# Minibinder variants against a putative adhesin from Enterobacteriaceae

Target sequence: MQTVDITLVAGPADASQSVLKNNRSSLKGDFTDSAELHLVLHDISGNPIKVSEGMEFVQSGTNVPYMKISAIDYSQNINGDYKATITGGGEGIATLIPVLNGVHQAGLSTTIQFTRAEDKIMSGTVSVNGTDLPTTTFPSQGVHRGVLSVE

Starting binder: RTLTIMELLRLAEKGELTEEQEKAARIIFDVYSENGGKLEEKDVERIRELQEENGVDPDNFEIILAQ

Structure prediction before any mutation:
């Protein structure tokens, strides 16, 4: 009996045989909301592209929110399936493109809008202290904050 | 002075931080985002290590965790 451990090498990724989806088109830009990216990556013949490393998602453009993308979930890579979670903060539109081993997968993109979060602070807040921060007036209903004072 | 993370983000978005402060803030935002909008004491140490690794003075910001 022979068993052969064959890794069939797919051809280059093909956008017409692949899809990049997200489960949300919009999320709050307050670091607490998340969206899931799901990539199904096939070559021109429909063969799944199976990798265990080298996959990433990158932003296109220069006017995007602060965004963090999780480690890639390779657990379904036998099907050419790859997932990641997106979180972040700020306001704007992020365009995301998959990149495999440094090769941008043109034609596979999706967008996620980060909306401006309310100023309300959730319990368990985190704050920073700095003496050189510029003085600023935050939009509020007569509440003053962010005014730097001498120690 | 003390700011929330969102207020710090506002300053960064408006370009009101110095270049070094922006680098320091970005590392804070990255770790904060990884944790879904929360930080613990070990995350504060991780932020400091990342800032030092990237040539950024970790004393640009003191991180204050709410109880």
């Amino acid at each position: 009996m022979q068993t052969v451990d064959i890794t069939l090498v797919a051809g280059p990724a093909d956008a017409s045989q692949s899809v990049l989806k997200n489960n949300r088109s919009s999320l709050k830009g307050d670091f607490t909301d998340s969206a899931e990216l799901h990539l199904v990556l096939h070559d021109i013949s429909g063969n799944p592209i199976k990798v265990s490393e080298g996959m990433e998602f990158v932003q296109s453009g220069t006017n995007v929110p602060y965004m963090k993308i999780s480690a890639i979930d390779y657990s379904q890579n036998i099907n050419g399936d790859y997932k990641a979670t997106i979180t972040g903060g700020g306001e704007g539109i992020a365009t995301l493109i998959p990149v495999l081993n440094g090769v941008h997968q043109a034609g596979l993109s999706t967008t996620i809008q980060f909306t401006r979060a309310e100023d309300k602070i959730m319990s368990g807040t985190v704050s920073v202290n700095g003496t050189d921060l510029p003085t600023t007036t935050f939009p509020s209903q007569g509440v003053h904050r962010g005014v730097l004072s001498v120690e | 002075r003390t700011l929330t993370i969102m207020e710090l983000l506002r300053l960064a978005e408006k370009g009101e931080l110095t270049e070094e402060q922006e680098k320091a803030a970005r590392i804070i935002f990255d770790v904060y985002s990884e944790n879904g909008g929360k930080l613990e004491e070990k995350d504060v140490e991780r932020i400091r290590e990342l800032q030092e690794e990237n040539g950024v003075d970790p004393d640009n910001f003191e991180i204050i965790l709410a109880q």

All structures and outcomes here come from computational prediction, and none was measured in an experiment.

## The helices and neighbouring loops

The variant carrying E7D and L11M left predicted affinity about the same as that of the starting design. Both positions lay in the binder's first helix. D7 kept its predecessor's contact with target F138, and M11 reached that ring too, whereas L11 had only grazed target L133. The binder shifted, however, and its F61 lost contact with target V128, so gains and losses may have cancelled. The starting design remained the running best.

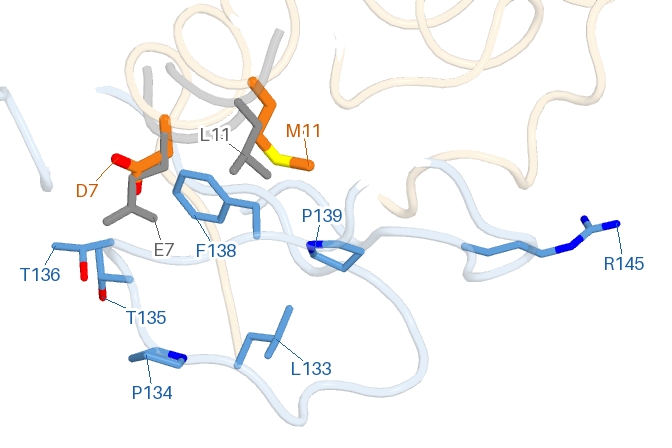
E7D and L11M near target L133, F138 and R145, with old side chains in gray, new ones in orange and target residues in blue. Dashes in these pictures mark polar contacts in a single prediction; the text goes by what most predictions agree on, which may be fewer bonds.

F29L, S33A and A66D together made no appreciable difference to predicted binding and were not kept. In the binder's second helix, L29 still rested against target F31 and Y66, while A33 gave up the serine's hydrogen bonds to target T87. In the second strand, binder D66 gained hydrogen bonds to the backbone of target S123 and G124, possibly offsetting that loss.

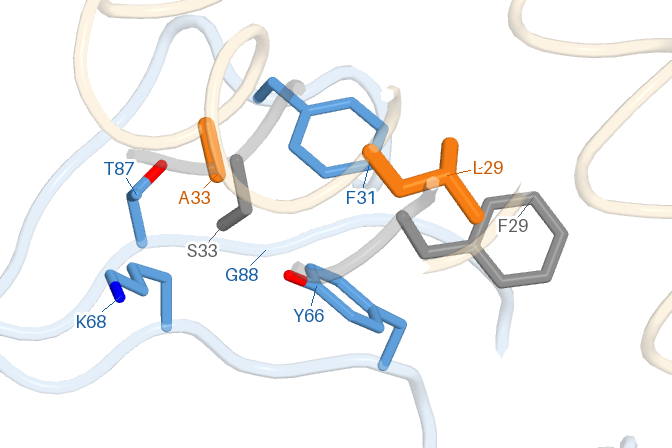
S33A and F29L with target F31, Y66, K68 and T87.

Predicted affinity also held steady with I5T and I63V, and the running best stood. Binder position 5, in the first helix, only brushed target F31 as either isoleucine or threonine. Position 63, in the second strand, went from no stable contact to a faint one with target T125. Neither side chain appeared to contribute much in this pose.

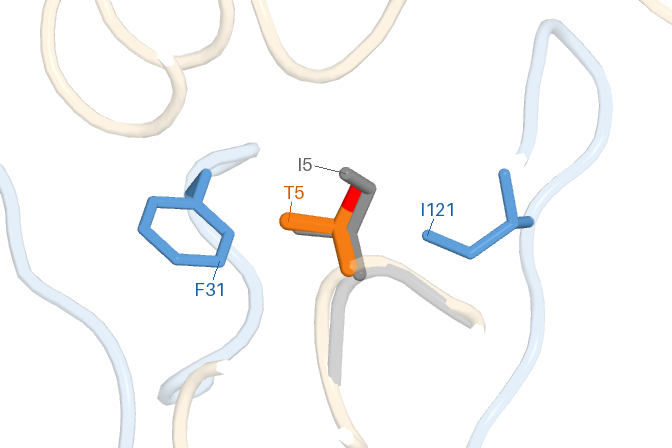
I5T near target F31 and I121, with the old binder superimposed on the new pose.

The combination of L9I, E13Q and S33G was predicted to improve binding and became the running best. In the first helix, binder I9 exchanged target F31 for Y66 while staying against G89. Q13 settled against target G90 and hydrogen-bonded to the backbone of E91, where the glutamate had made little contact. A neutral amide plausibly suited this acidic neighbour better, although no mutation was tested alone. Binder G33 lost the hydrogen bonds to target T87, which were evidently dispensable in this combination.

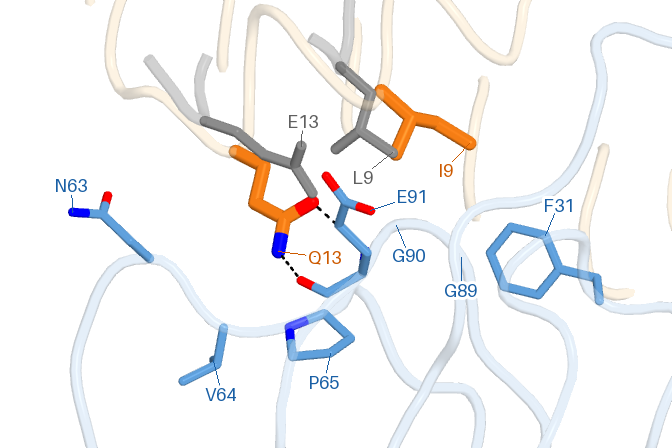
E13Q and L9I with target F31, G89, G90 and E91.

With L17F and G36P, both in binder loops, predicted affinity was essentially unchanged. F17 made only the glancing contact with target L133 that leucine had made. P36 lay against target F31 and T32 more closely than glycine, but the binder's first strand lost contacts with target L133 and P134. Neither mutation was retained.

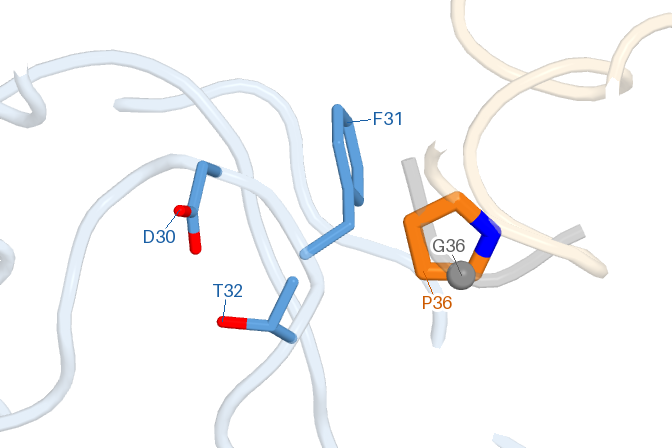
G36P beside target D30, F31 and T32.

L11Y alone was predicted to be neutral and was set aside. Binder L11 had by now come to rest on target T137 and F138, whereas the tyrosine met target L133. Binder L3 lost its own contact with L133, suggesting that the larger ring rearranged the packing without adding to it.

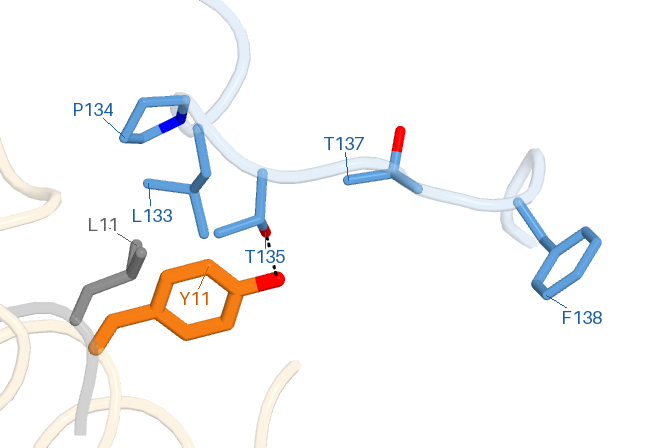
L11Y among target L133, P134, T137 and F138.

## The target's V128 strand and D119 loop

Pairing E7D with F61R was predicted to impair binding, so the running best was kept. Binder D7 remained near the like charge of target D119 but lost the glutamate's salt bridge to R145 and its contact with F138. In a binder loop, F61 had covered target V126 and V128, whereas the arginine found no stable partner. The binder moved, and its R1 lost backbone pairing with target V128. Because E7D had been tolerated in an earlier combination, loss of the hydrophobic ring was the likelier cause, though it was not isolated.

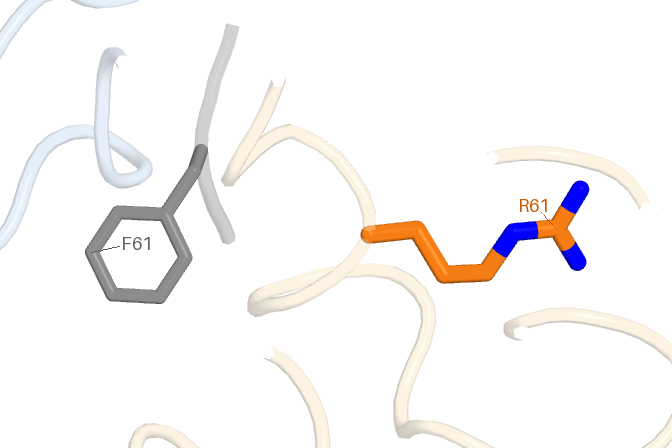
F61R, with the old binder superimposed on the new pose and no target residue near enough to be drawn.

Predicted affinity fell sharply with R1G, E7I and Y32H, and the variant was discarded. The complex could not be modelled reliably, so the new contacts were unknown. Previously, binder R1 had hydrogen-bonded to the backbone of target V128 and P134, E7 had paired with target R145, and Y32 had contacted target F31 and hydrogen-bonded to S123. Any of these changes could have contributed.

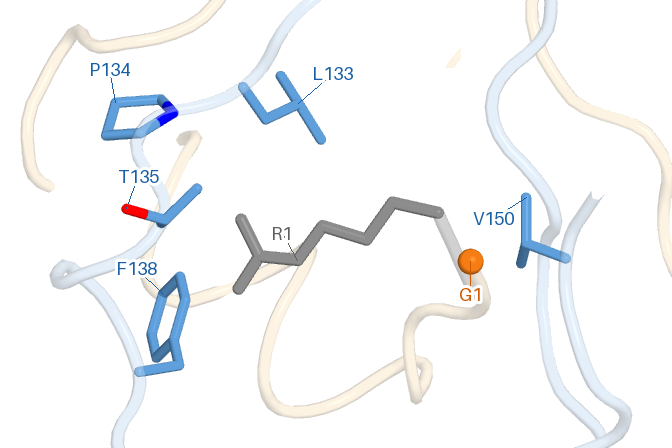
R1G near target L133, P134 and T135, with the variant superimposed on the earlier design's pose.

E7Q with E34D increased predicted affinity, and both were carried forward. Binder Q7 hydrogen-bonded to target D119, replacing a close approach between negative charges, though the salt bridge to target R145 disappeared. In the second helix, D34 preserved the glutamate's salt bridge to target K68. The contacts therefore pointed to relief of repulsion at position 7, without excluding a contribution from the shorter acid.

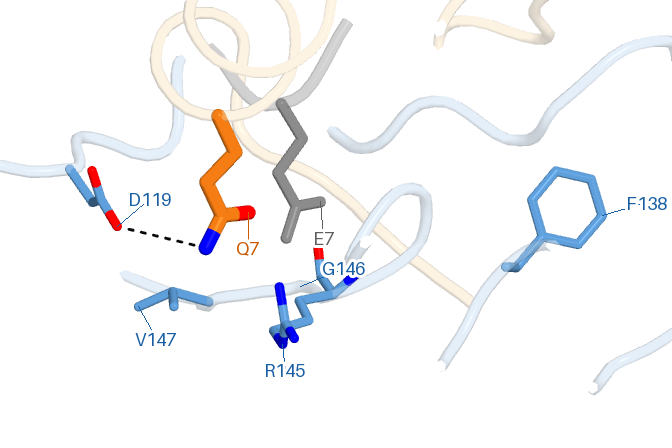
E7Q with target D119, F138 and R145.

The single mutation Q13N decreased predicted affinity and was not adopted. Binder Q13 had fitted against target V64 and G90 and hydrogen-bonded to the E91 backbone. Asparagine, with the same amide on a chain one methylene shorter, only skimmed these residues. Reach thus appeared to matter as well as polarity.

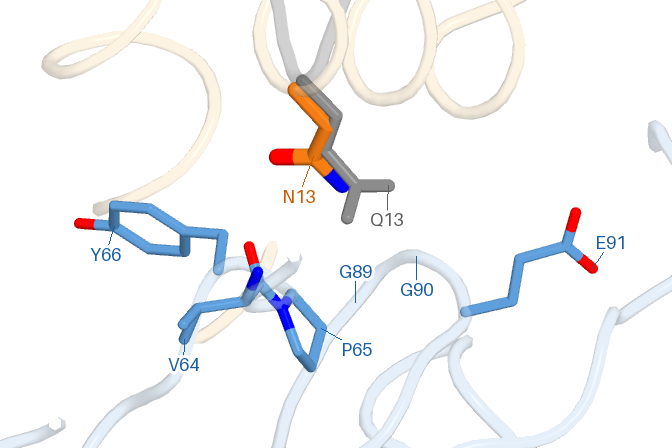
Q13N near target V64, G90 and E91, with the old binder superimposed on the new pose.

A variant with M6N and E53K was predicted to improve binding and took over as the running best. In the first helix, binder M6 had leaned on target D30, whereas N6 hydrogen-bonded to the backbone of target E118, a suitable partner for a small amide. The binder also repositioned, bringing its I5 against target T125 and its I9 against target F31. Position 53, in the third helix, had no stable target contact before or after, but an indirect effect of its charge reversal could not be excluded.

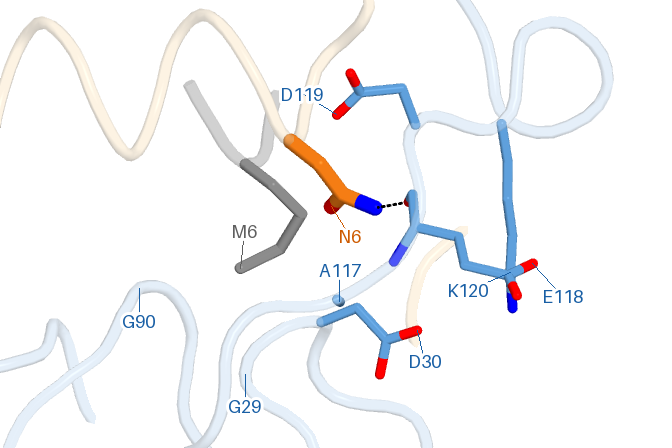
M6N with target D30, A117, E118 and D119.

## The surfaces around target Y66 and T137

F29Y, D34N and E62R together were predicted to impair binding severely, and none was kept. Binder Y29 stayed against target Y66 but lost the phenylalanine's contact with L148. N34 reduced the salt bridge with target K68 to a hydrogen bond. In the second strand, R62 retained backbone pairing with target S127. The lost charge pair and the added ring hydroxyl were plausible liabilities, as was the charge reversal, but their effects could not be separated.

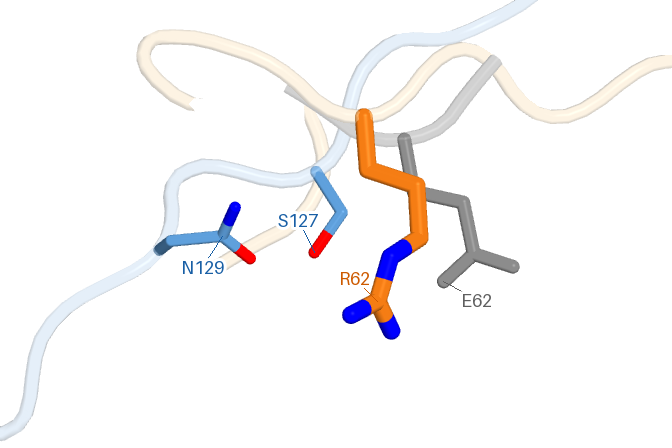
E62R beside target S127 and N129.

Predicted affinity rose with A12G, which entered the running best. Binder A12, in the first helix, had pressed against target Y66, whereas glycine scarcely met it. The binder shifted: its R1 engaged target P134 and T135, and its Q7 reached target F138, while contacts with target K120 and G124 were lost. Removing the methyl group may have allowed a better overall fit, since the local contact alone did not explain the gain.

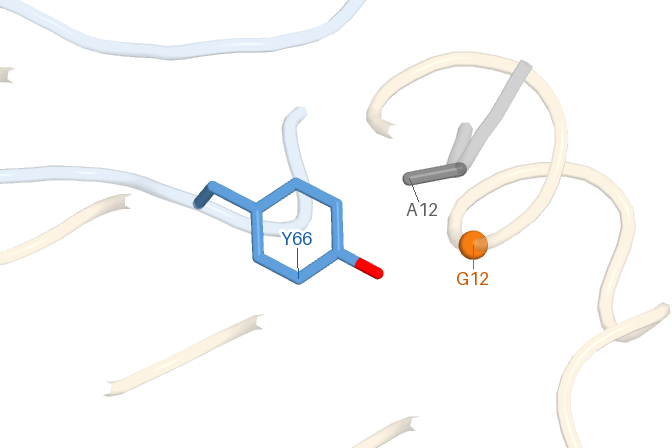
A12G next to target Y66.

E16L, in the loop after the binder's first helix, had little effect on predicted binding and was left out. The glutamate's hydrogen bond to target T137 gave way to a faint leucine contact with target L133. In the altered pose, binder G37 gained a backbone hydrogen bond with target F31 while the first strand lost contacts. The bond to T137 seemed not to be essential.

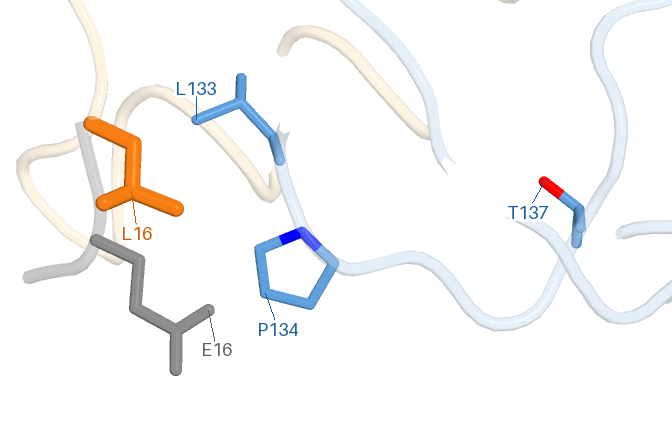
E16L near target L133, P134 and T137.

Nor did K14A noticeably change predicted affinity, and the lysine stayed. Binder K14, in the first helix, had touched target T137, while alanine made no lasting contact. That interaction probably contributed little, or was offset by new contacts with target M122 and S123.

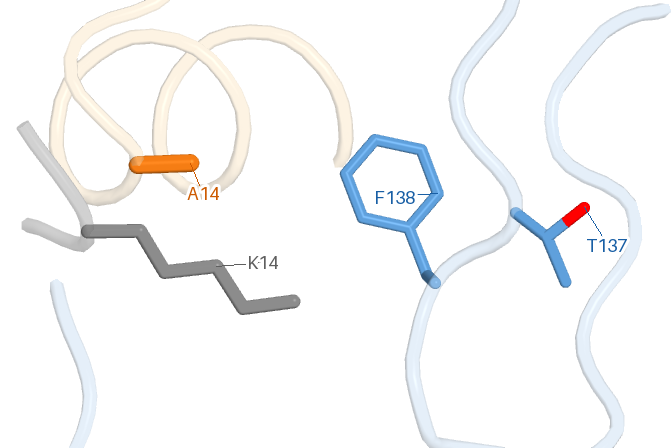
K14A near target T137 and F138.

A large decrease in predicted affinity followed R26D, F29W and Y32Q, all in the binder's second helix, and the running best was unchanged. R26 had hydrogen-bonded to the backbone of target P65 and lain along Y66, whereas the short aspartate lost the bond and most of the packing. W29 still contacted target F31 and Y66, and Q32 kept target F31 but lost V126. The lost contacts offered a plausible explanation, though the bulkier tryptophan might also have contributed.

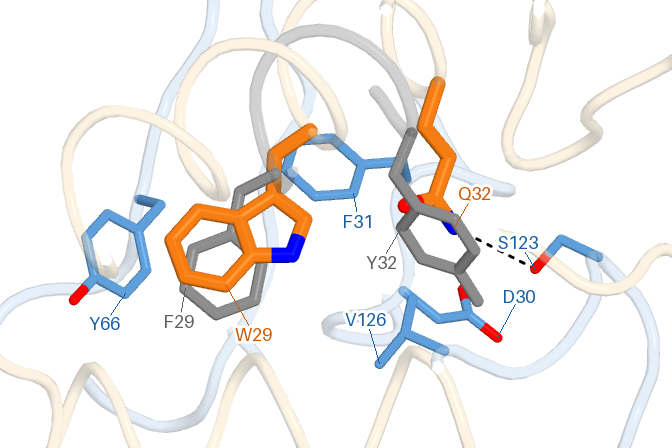
F29W and Y32Q with target F31, Y66, S123 and V126.

R26Y with G33I was likewise predicted to impair binding greatly and was dropped. Binder Y26 maintained contact with target Y66 but lacked the hydrogen bond to P65. I33 pressed against target F31, K68 and T87, which glycine had left largely untouched. The binder was displaced, and its D30 lost a backbone hydrogen bond to target K68. Serine, alanine and glycine had all been accommodated at position 33, so crowding by isoleucine was plausible, alongside the loss of arginine.

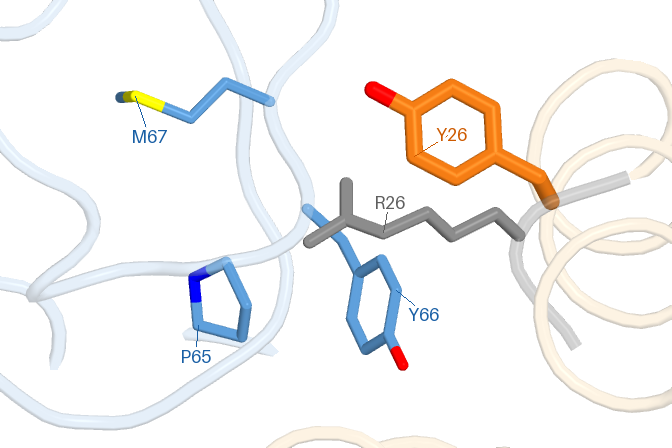
R26Y with target P65, Y66 and M67.

L11A left predicted affinity roughly where it was and was not carried forward. Alanine retained contact with target F138 but not the leucine's contacts with P134 and T137. Together with the methionine and tyrosine variants, this suggested that binder position 11 tolerated a broad range of sizes.

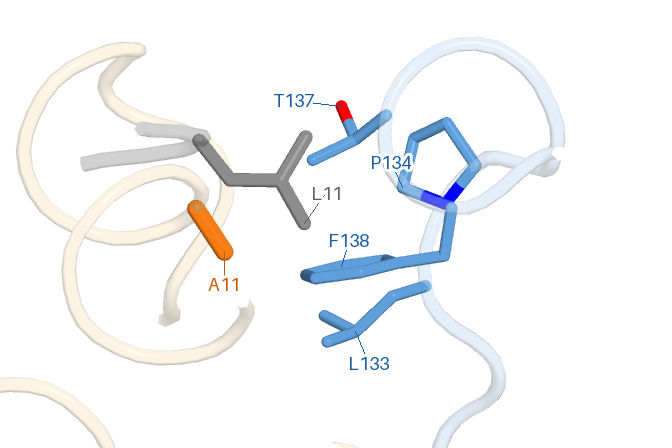
L11A with target P134, T137 and F138.

## The interface as a whole

The best design overall carried M6N, E7Q, L9I, A12G, E13Q, S33G, E34D and E53K. Its predicted affinity was far higher than that of the starting design, and its interface was modelled with confidence.

Final binder: RTLTINQLIRLGQKGELTEEQEKAARIIFDVYGDNGGKLEEKDVERIRELQEKNGVDPDNFEIILAQ

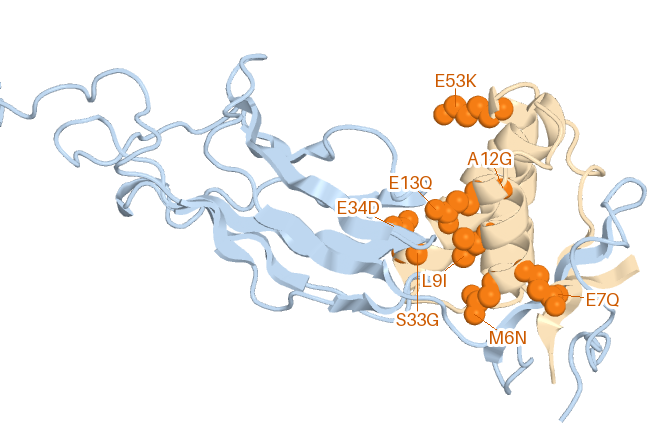
The final complex, with the target in pale blue, the binder in pale orange and side chains that differ from the start as orange spheres.

The predictions favored a binder whose strands paired with the target backbone from T125 to G130, through binder positions 1, 3, 62, 64 and 66. Hydrophobic side chains covered the nearby surface: binder I9 and F29 met target F31 and Y66, binder Y32 met target F31 and V126, and binder F61 met target V128 and L133.

Near the target's acidic loops, the predictions favored neutral amides, with binder N6 at the backbone of target E118 and binder Q7 beside target D119. Binder position 13 needed the length of glutamine to reach the backbone of target E91. The best design also kept an acid at binder position 34 for target K68 and arginine at 26 for target P65 and Y66. Glycine was favored at binder position 12, and a small residue at 33. Of these preferences, only those at 12 and 13 were established by single mutations.

Binder positions 11, 14 and 16 tolerated the substitutions tried, and added contacts did not by themselves raise predicted affinity. The predictions argued against shortening binder Q13 and, on evidence from combined mutations, against replacing binder R1, R26, Y32 or F61, neutralizing position 34, enlarging the ring at 29 or placing a bulky side chain at 33.